The target is the type IV pilus assembly protein PilZ from Gammaproteobacteria.

Target sequence: MSEFRKHGRKLVKCAVRLTHKEFGEIVTETRDISETGVFVSCADLVSFVAIGERIQAKLYADCDSVSETHLEVVRLSDEGVGLAFI

Starting binder sequence: GLREIYEELRYIVKNAMDLSGKEVVRAFARIFASEELSEEMKKVVLEIRKAVAKLRMKYPGITSKEEIEKLHPGELEELEKKGEKLIKKLIALQ

Predicted complex (target, then binder):
Amino acid sequence: MSEFRKHGRKLVKCAVRLTHKEFGEIVTETRDISETGVFVSCADLVSFVAIGERIQAKLYADCDSVSETHLEVVRLSDEGVGLAFI
Amino acid sequence: GLREIYEELRYIVKNAMDLSGKEVVRAFARIFASEELSEEMKKVVLEIRKAVAKLRMKYPGITSKEEIEKLHPGELEELEKKGEKLIKKLIALQ
């Protein structure tokens, strides 16, 4: 096994608060989280955001902590939106 | 045709809380693919899409008409009124 560990997506449902000029503020859930990003299971977001757009977020990962982060839209689908940590 | 598009838009607006996010996205993708819609009409369709999405995102735990009407009376009626106004605008643009 190489020293480099694979950074995979984990199926983790955590609350995430997203802020955006078009819809203001919403609370939704992640489908999966990795070291590089999150997938948000809210297909309705597709109509408000574009690939490359930046979104402010508060992640409630691990239930015991809140992290504020900036995300970039990297994937749009009929199941939700893929967001990368900046 | 355009009549079928308007009927589908009315259906989506009426059933916004009963449809899944996937169903809504796919339905609008089919509508936006229509060659019968002008660019001005597509802007109005997008307004309808956003109104539907906004209500659904405002109440993410609600998955039925009956539930939202019980917990938040009047929200569906407001969406339907907005939807009909926007559909009338589409008809005027055709």
């Amino acid at each position: 096994m190489s020293e480099f560990r694979k950074h995979g997506r984990k199926l983790v449902k955590c609350a995430v608060r997203l802020t955006h000029k078009e819809f203001g503020e919403i609370v939704t859930e992640t489908r999966d989280i990795s070291e590089t990003g999150v997938f948000v299971s809210c297909a309705d977001l597709v109509s408000f955001v574009a690939i490359g757009e930046r979104i402010q977020a508060k992640l409630y990962a691990d239930c015991d902590s809140v992290s504020e982060t900036h995300l970039e839209v990297v994937r749009l689908s009929d199941e939700g939106v893929g967001l990368a940590f900046i | 045709g355009l009549r079928e598009i308007y009927e589908e838009l009315r259906y989506i607006v009426k059933n916004a809380m009963d449809l899944s996010g996937k169903e809504v996205v796919r339905a609008f993708a089919r509508i936006f693919a229509s060659e019968e819609l002008s660019e001005e009409m597509k802007k109005v369709v997008l307004e309808i899409r956003k109104a539907v999405a906004k209500l659904r995102m405002k109440y993410p735990g609600i998955t039925s008409k009956e539930e939202i009407e019980k917990l938040h009376p009047g929200e569906l009626e407001e969406l339907e009124k907005k939807g009909e106004k926007l559909i009338k605008k589409l008809i005027a643009l055709q």

All the structures and binding effects described here come from computation, not from measurement.

## Round 1: Arg26Ile

Swapping Arg26 for isoleucine in the binder's second helix makes predicted binding weaker. The arginine lies against the target's Asp78 and forms a salt bridge with it, while the shorter, uncharged isoleucine only grazes that loop residue. A neighbouring bridge, from binder Lys22 to target Glu79, also disappears. This acidic loop seems to prefer a long, positive partner, and the starting design remains the baseline.

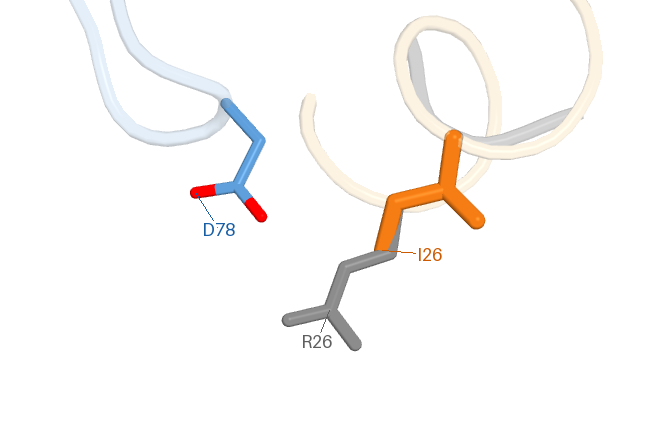
Arg26Ile beside target Asp78, with the old side chain in gray, the new one in orange and the target in blue. Only one of the repeated predictions is pictured each time, with dashes for its possible hydrogen bonds; a bond that most other predictions lack is treated as absent in the text.

## Round 2: Arg26Ser

With Arg26Ser, computed binding goes down sharply. The binder can no longer be placed on the target with confidence, so there are no new contacts to inspect. Serine gives up arginine's charge and has even less bulk than isoleucine to set against the target's Asp78, which may explain the steeper fall.

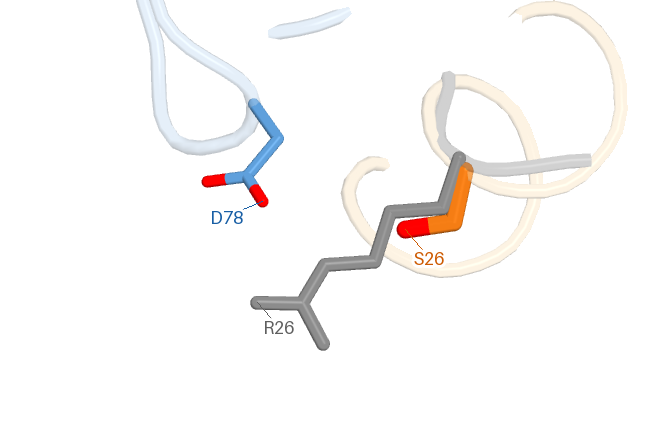
Arg26Ser near target Asp78, with the variant overlaid on the baseline's pose.

## Round 3: Glu35Lys

Glu35Lys, in a binder loop, brings a predicted gain. Neither side chain makes a lasting contact with the target, so the contacts do not explain it. A more positive binder might suit this acidic site from a distance, but that is only a guess. Lys35 joins the baseline.

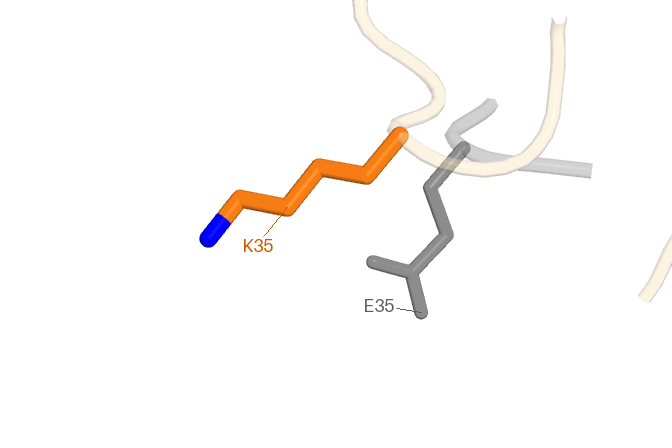
Glu35Lys, with no target residue near enough to show.

## Round 4: Lys54Gln

Lys54Gln, in the binder's third helix, is inferior by the score. Both residues rest against the target's Phe48, so no lost contact accounts for the difference. Glutamine's shorter hydrocarbon stretch may simply offer the aromatic ring less nonpolar surface. Lys54 stays.

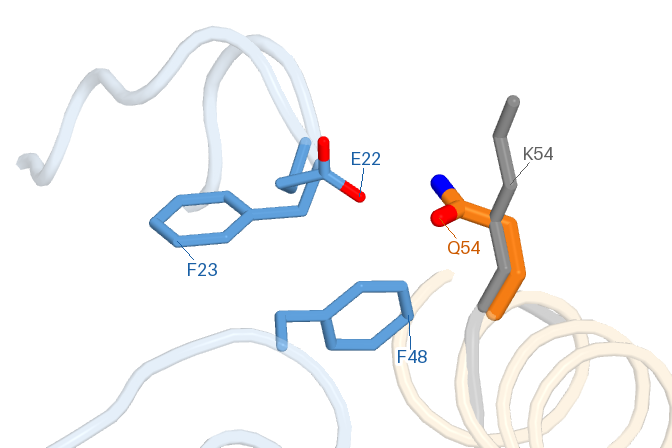
Lys54Gln with target Glu22, Phe23 and Phe48.

## Round 5: Arg49Leu and Lys54Tyr

Making Arg49Leu and Lys54Tyr together produces a large predicted loss. In the baseline, binder Arg49 leans on the target's Ser47 and binder Lys54 on Phe48, both in a short target helix. The variant has no reliable placement. Leucine could be too short or tyrosine too bulky, but the paired swaps cannot tell us which matters, and both are dropped.

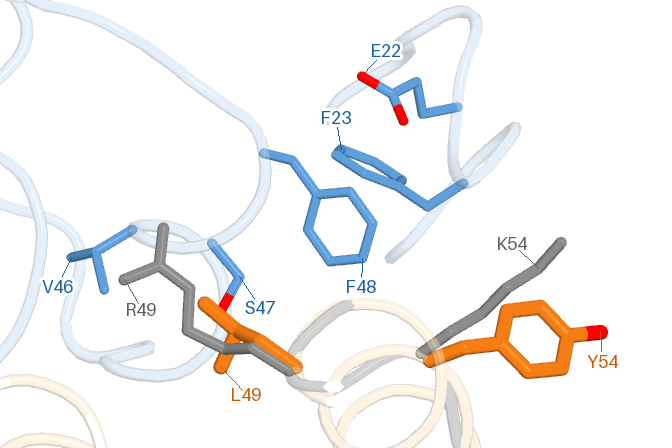
Arg49Leu and Lys54Tyr overlaid on the baseline's pose, with target Glu22, Phe23, Val46, Ser47 and Phe48.

## Round 6: Gly21Arg and Arg56Ile

The combination of Gly21Arg and Arg56Ile leaves predicted binding much weaker, and the modelled arrangement becomes uncertain. Binder Gly21 sits just within reach of the target's Ala43 and Asp78, where a large side chain might not fit. Binder Arg56 makes a salt bridge to the target's Asp44 that isoleucine cannot supply. Either swap could be responsible, and neither is kept.

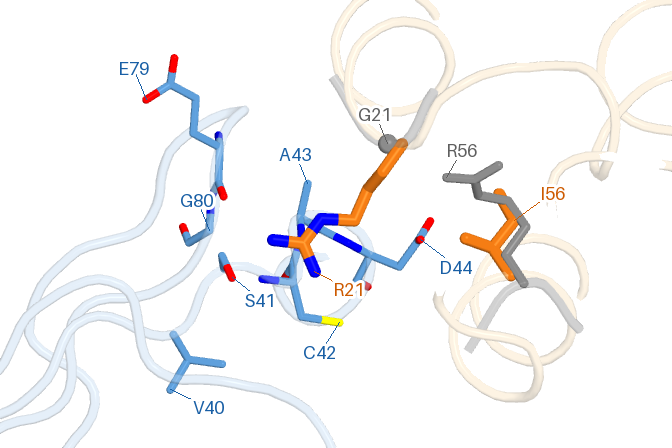
Gly21Arg and Arg56Ile overlaid on the baseline's pose, with target residues including Ala43, Asp44 and Glu79.

## Round 7: Arg56Tyr

Computed binding falls steeply with Arg56Tyr, and no dependable pose emerges. This time the binder's position 56 changes alone. Tyrosine is large and can donate a hydrogen bond, but it has no positive charge for the target's Asp44. Size alone apparently cannot replace the salt bridge, so Arg56 remains.

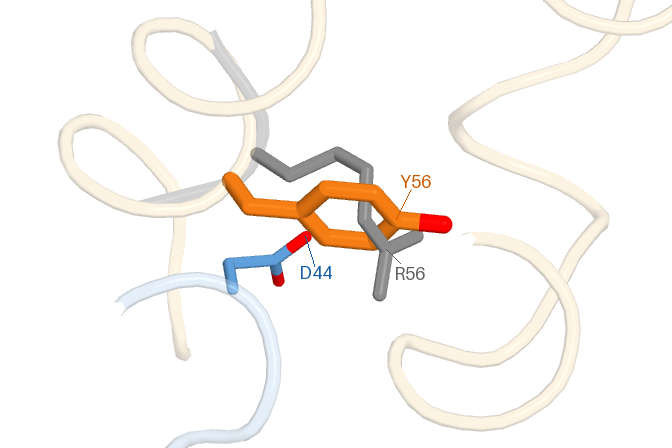
Arg56Tyr near target Asp44, superimposed on the baseline's pose.

## Round 8: Arg26Ile and Leu46Gly

Arg26Ile paired with Leu46Gly is far inferior by the score. As before, binder Ile26 loses the bridge to the target's Asp78 and only skims that residue. Binder Leu46 lightly touches the target's Ser47, and glycine loses even that. The fall is larger than for Arg26Ile alone on the starting design, suggesting an added cost from glycine, which tends to destabilize helices. The baseline is unchanged.

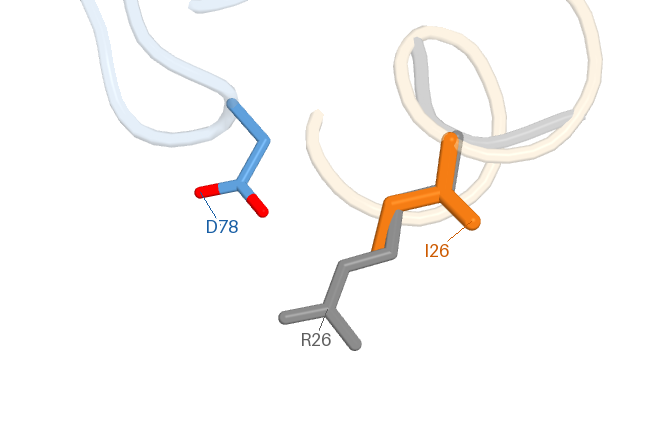
The Arg26Ile swap of this pair, beside target Asp78.

## Round 9: Ala29Arg and Arg49Trp

Predicted binding is stronger with Ala29Arg and Arg49Trp. Binder Ala29 has no consistent contact, whereas arginine reaches a target strand, hydrogen bonding to the backbone of Leu76 and lying against Ser77. At binder position 49, arginine meets the target's Ser47, while tryptophan's broad ring covers Val46 as well. Binder Lys50 also settles against Ser47.

Both swaps extend the interface, so this round cannot divide the credit between them. They enter the baseline together.

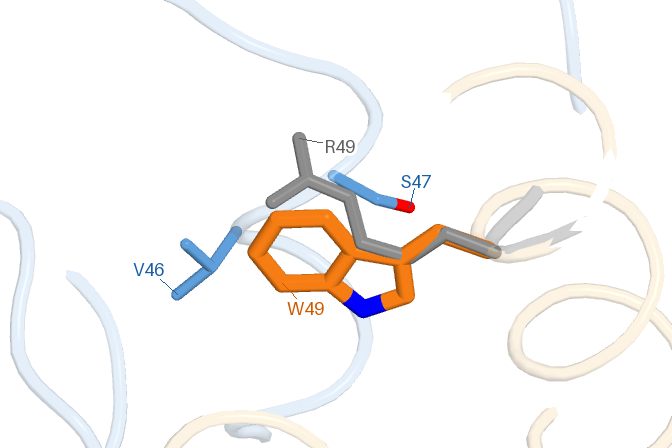
The Arg49Trp swap of this pair, with target Val46 and Ser47.

## Round 10: Met57Phe

Met57Phe causes a large predicted loss, with no trustworthy pose. Binder Met57 nestles among the target's Phe23, Ile26, Cys42, Asp44, Leu45 and Phe48, a mostly hydrophobic pocket. Phenylalanine is hydrophobic too, but its rigid ring probably cannot follow the pocket's shape as a slender, flexible methionine can. Met57 is retained.

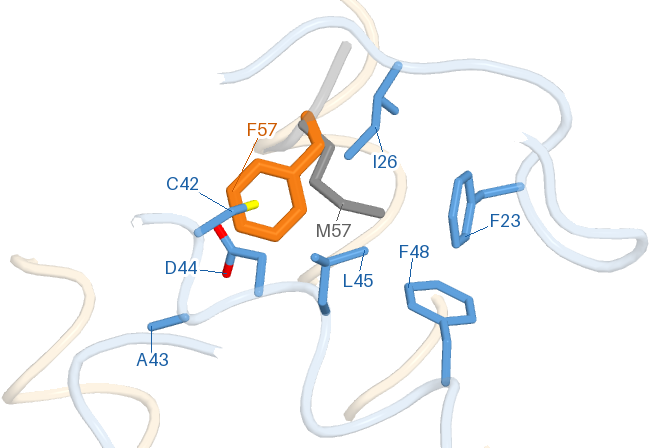
Met57Phe overlaid on the baseline's pose, among target residues including Phe23, Ile26, Leu45 and Phe48.

## Round 11: Arg29Asp and Ala53Asn

When Arg29Asp and Ala53Asn are combined, computed binding goes far down and the binder's position is left unresolved. Aspartate cannot donate Arg29's hydrogen bond to the backbone of target Leu76, and it brings negative charge near the target's Asp78. Binder Ala53 fits against the target's Asp44 and Phe48, where a larger, polar asparagine may be crowded. Both explanations are plausible, and neither swap goes forward.

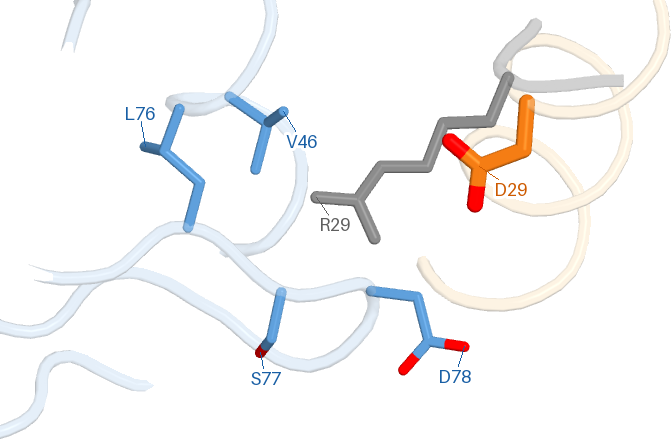
The Arg29Asp swap of this pair, overlaid on the baseline's pose near target Val46, Leu76, Ser77 and Asp78.

## Round 12: Trp49Ile

Trp49Ile weakens predicted binding. The binder's tryptophan spans the target's Val46 and Ser47, but isoleucine only brushes Ser47, and binder Lys50 loses its own contact with that serine. Being hydrophobic does not seem to be enough here without the ring's reach and breadth. Trp49 stays.

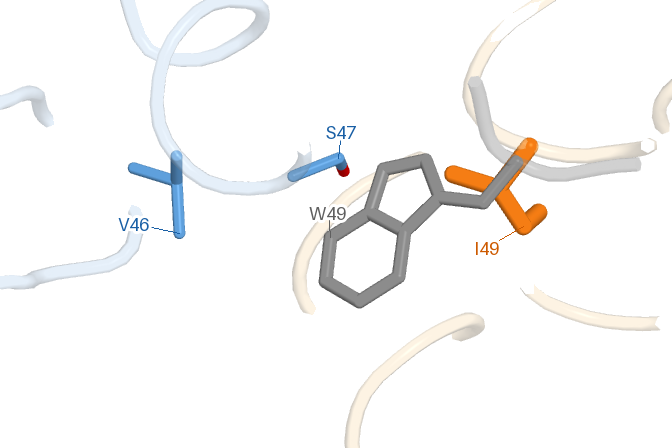
Trp49Ile with target Val46 and Ser47.

## Round 13: Val25Met

Val25Met gives a predicted loss. Binder Val25 sits against the target's Ala43, Val46 and Asp78, and methionine keeps Val46 and Asp78 but loses Ala43. Along the same binder helix, Lys22 loses its bridge to target Glu79, and Arg29 lets go of target Leu76 and Ser77. The longer side chain may be nudging the whole helix out of place, so valine is kept.

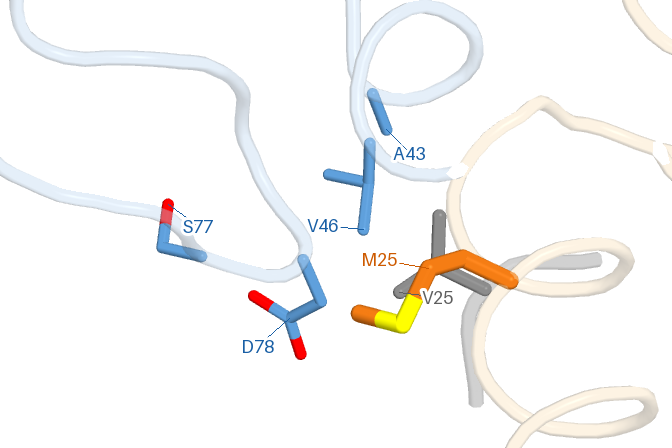
Val25Met with target Ala43, Val46, Ser77 and Asp78.

## Round 14: Arg56Glu

With Arg56Glu, predicted binding is far weaker and the model finds no convincing placement. The swap replaces the binder's salt bridge to target Asp44 with a like charge that should repel it. Every replacement tried here removes the positive charge and accompanies a large loss, which points to that bridge as an anchor. Arg56 stays in the baseline.

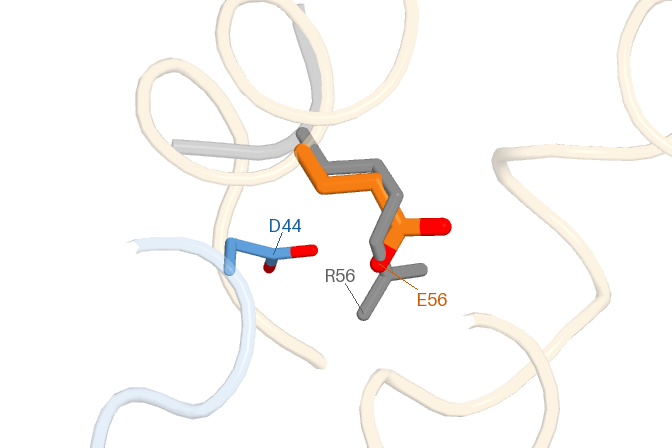
Arg56Glu near target Asp44, superimposed on the baseline's pose.

## Round 15: Trp49Arg

Trp49Arg, a return to the starting residue, is greatly inferior by the score. The binder's arginine touches the target's Ser47 and hydrogen bonds to it, but leaves Val46 uncovered. Binder Lys50 slips off Ser47, and binder Arg29 loses target Leu76 and Ser77.

This reversal isolates the tryptophan's contribution: Arg29 without it does not preserve the gain from round 9. The ring may help seat the binder so that other side chains reach their partners, and it is kept.

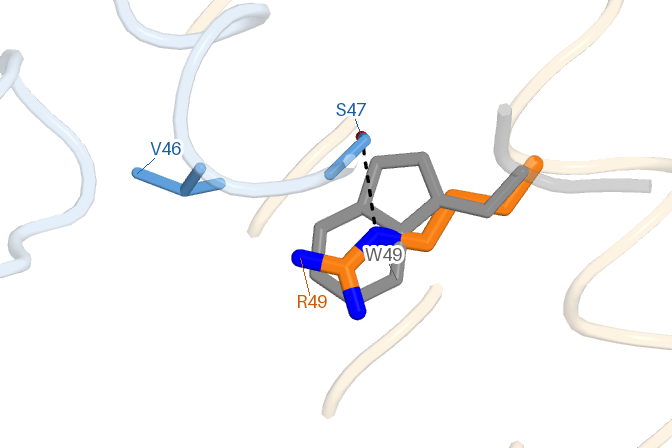
Trp49Arg with target Val46 and Ser47.

## Round 16: Lys54Leu

Computed binding goes up with Lys54Leu. In the current baseline, binder Lys54 makes only glancing contact with the target's Glu22, Phe23 and Phe48, while leucine packs against both phenylalanines. A nonpolar side chain seems to suit this aromatic patch, which also fits the loss with polar glutamine in round 4. Leu54 becomes part of the baseline.

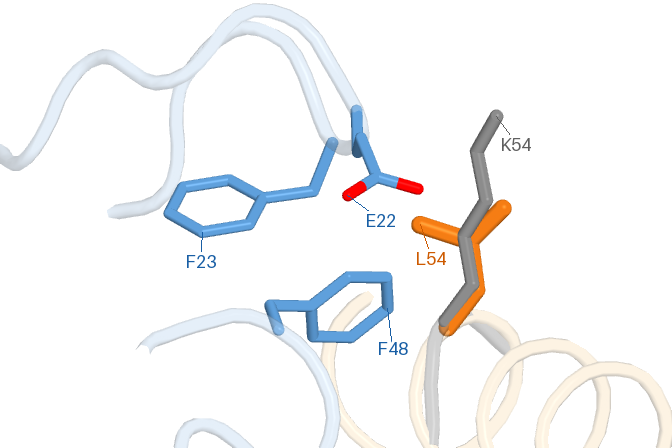
Lys54Leu with target Glu22, Phe23 and Phe48.

## Round 17: Lys88Glu

Lys88Glu leaves predicted binding about the same. The position lies in the binder's fifth helix, and neither residue has a persistent contact with the target. Reversing a charge here makes little difference, which cautions against explaining round 3 by overall charge alone. The baseline keeps Lys88.

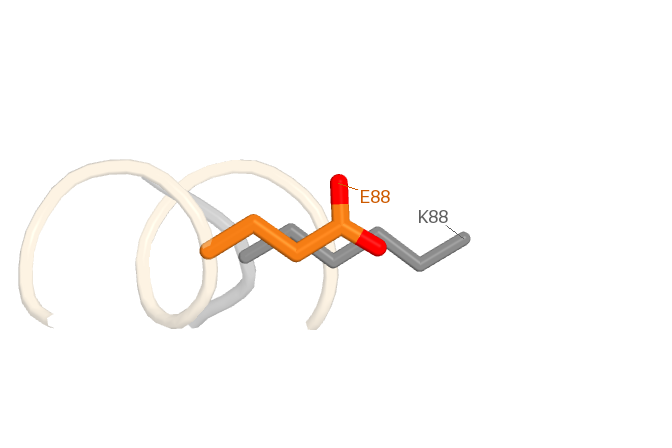
Lys88Glu, with no target residue close enough to appear.

## Round 18: Lys22His

The Lys22His swap lowers computed binding. Histidine still rests on the target's Asp78, but the binder's salt bridge to Glu79 is gone. Shorter than lysine and mostly uncharged at neutral pH, histidine is probably a poorer partner for this acidic loop. Lys22 remains.

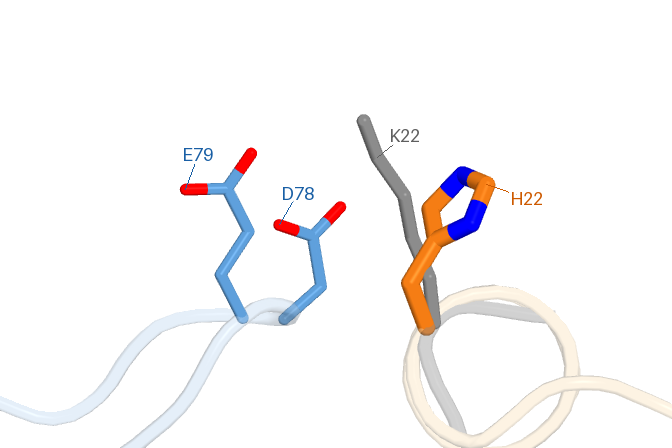
Lys22His with target Asp78 and Glu79.

## Round 19: Arg29Lys

Arg29Lys is roughly level with the baseline by the score. The binder's lysine gives up the hydrogen bond to the backbone of target Leu76 and the contact with Ser77, and only grazes Val46. Those contacts therefore seem less important than they look, and the positive charge that both residues carry may matter more. With no gain, Arg29 stays.

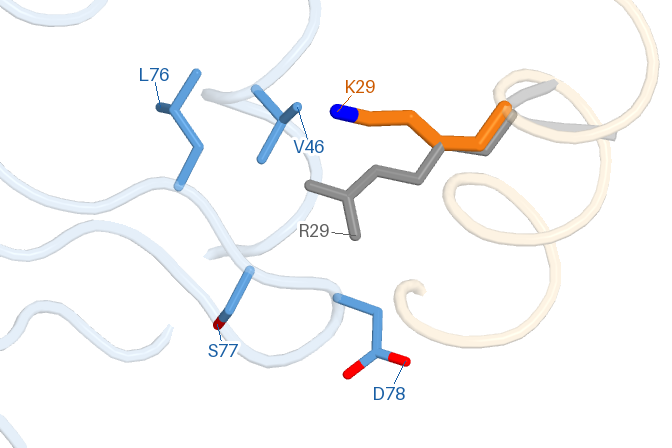
Arg29Lys with target Val46, Leu76, Ser77 and Asp78.

## The final design

The best design overall is the baseline from round 16, carrying Ala29Arg, Glu35Lys, Arg49Trp and Lys54Leu. Its predicted binding is much stronger than that of the starting design, and its interface is modelled with confidence.

Final binder sequence: GLREIYEELRYIVKNAMDLSGKEVVRAFRRIFASKELSEEMKKVVLEIWKAVALLRMKYPGITSKEEIEKLHPGELEELEKKGEKLIKKLIALQ

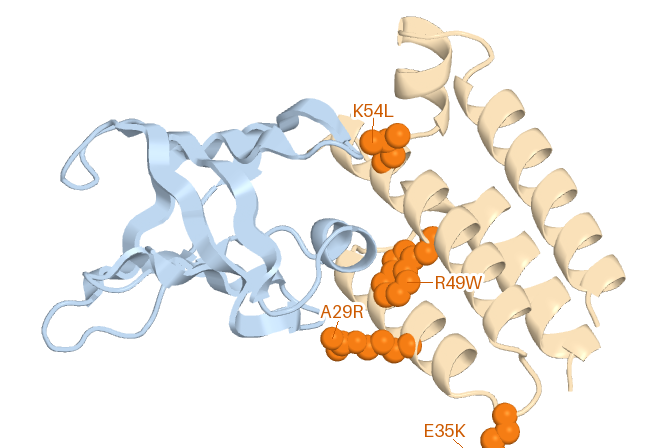
The whole final complex, with the target in pale blue, the binder in pale orange and the side chains that differ from the start as orange spheres.

## What this target wants

The predictions favor a binder whose second and third helices combine well-fitted nonpolar side chains with positive charges. On the nonpolar side, they favor flexible Met57 in the pocket around the target's Phe23, Ile26 and Phe48, Leu54 against those phenylalanines, and broad Trp49 across the target's Val46 and Ser47. Compact Val25 suits the space by the target's Ala43. Binder Ala53 and Leu46 also line the interface, though they were changed only alongside other swaps.

The target's acidic residues are best met by long, positive side chains: binder Arg56 for Asp44, Arg26 for Asp78 and Lys22 for Glu79. Binder Lys50 pairs with target Glu22 as well, but was never varied. Arginine and lysine do about equally well at binder position 29, and Lys35 is favored for reasons the contacts do not reveal.

The predictions argue against removing or reversing the charge at binder position 56, removing it at 22 or 26, and giving up the tryptophan at 49. They also disfavor a rigid ring at 57, a longer side chain at 25 and polar glutamine at 54.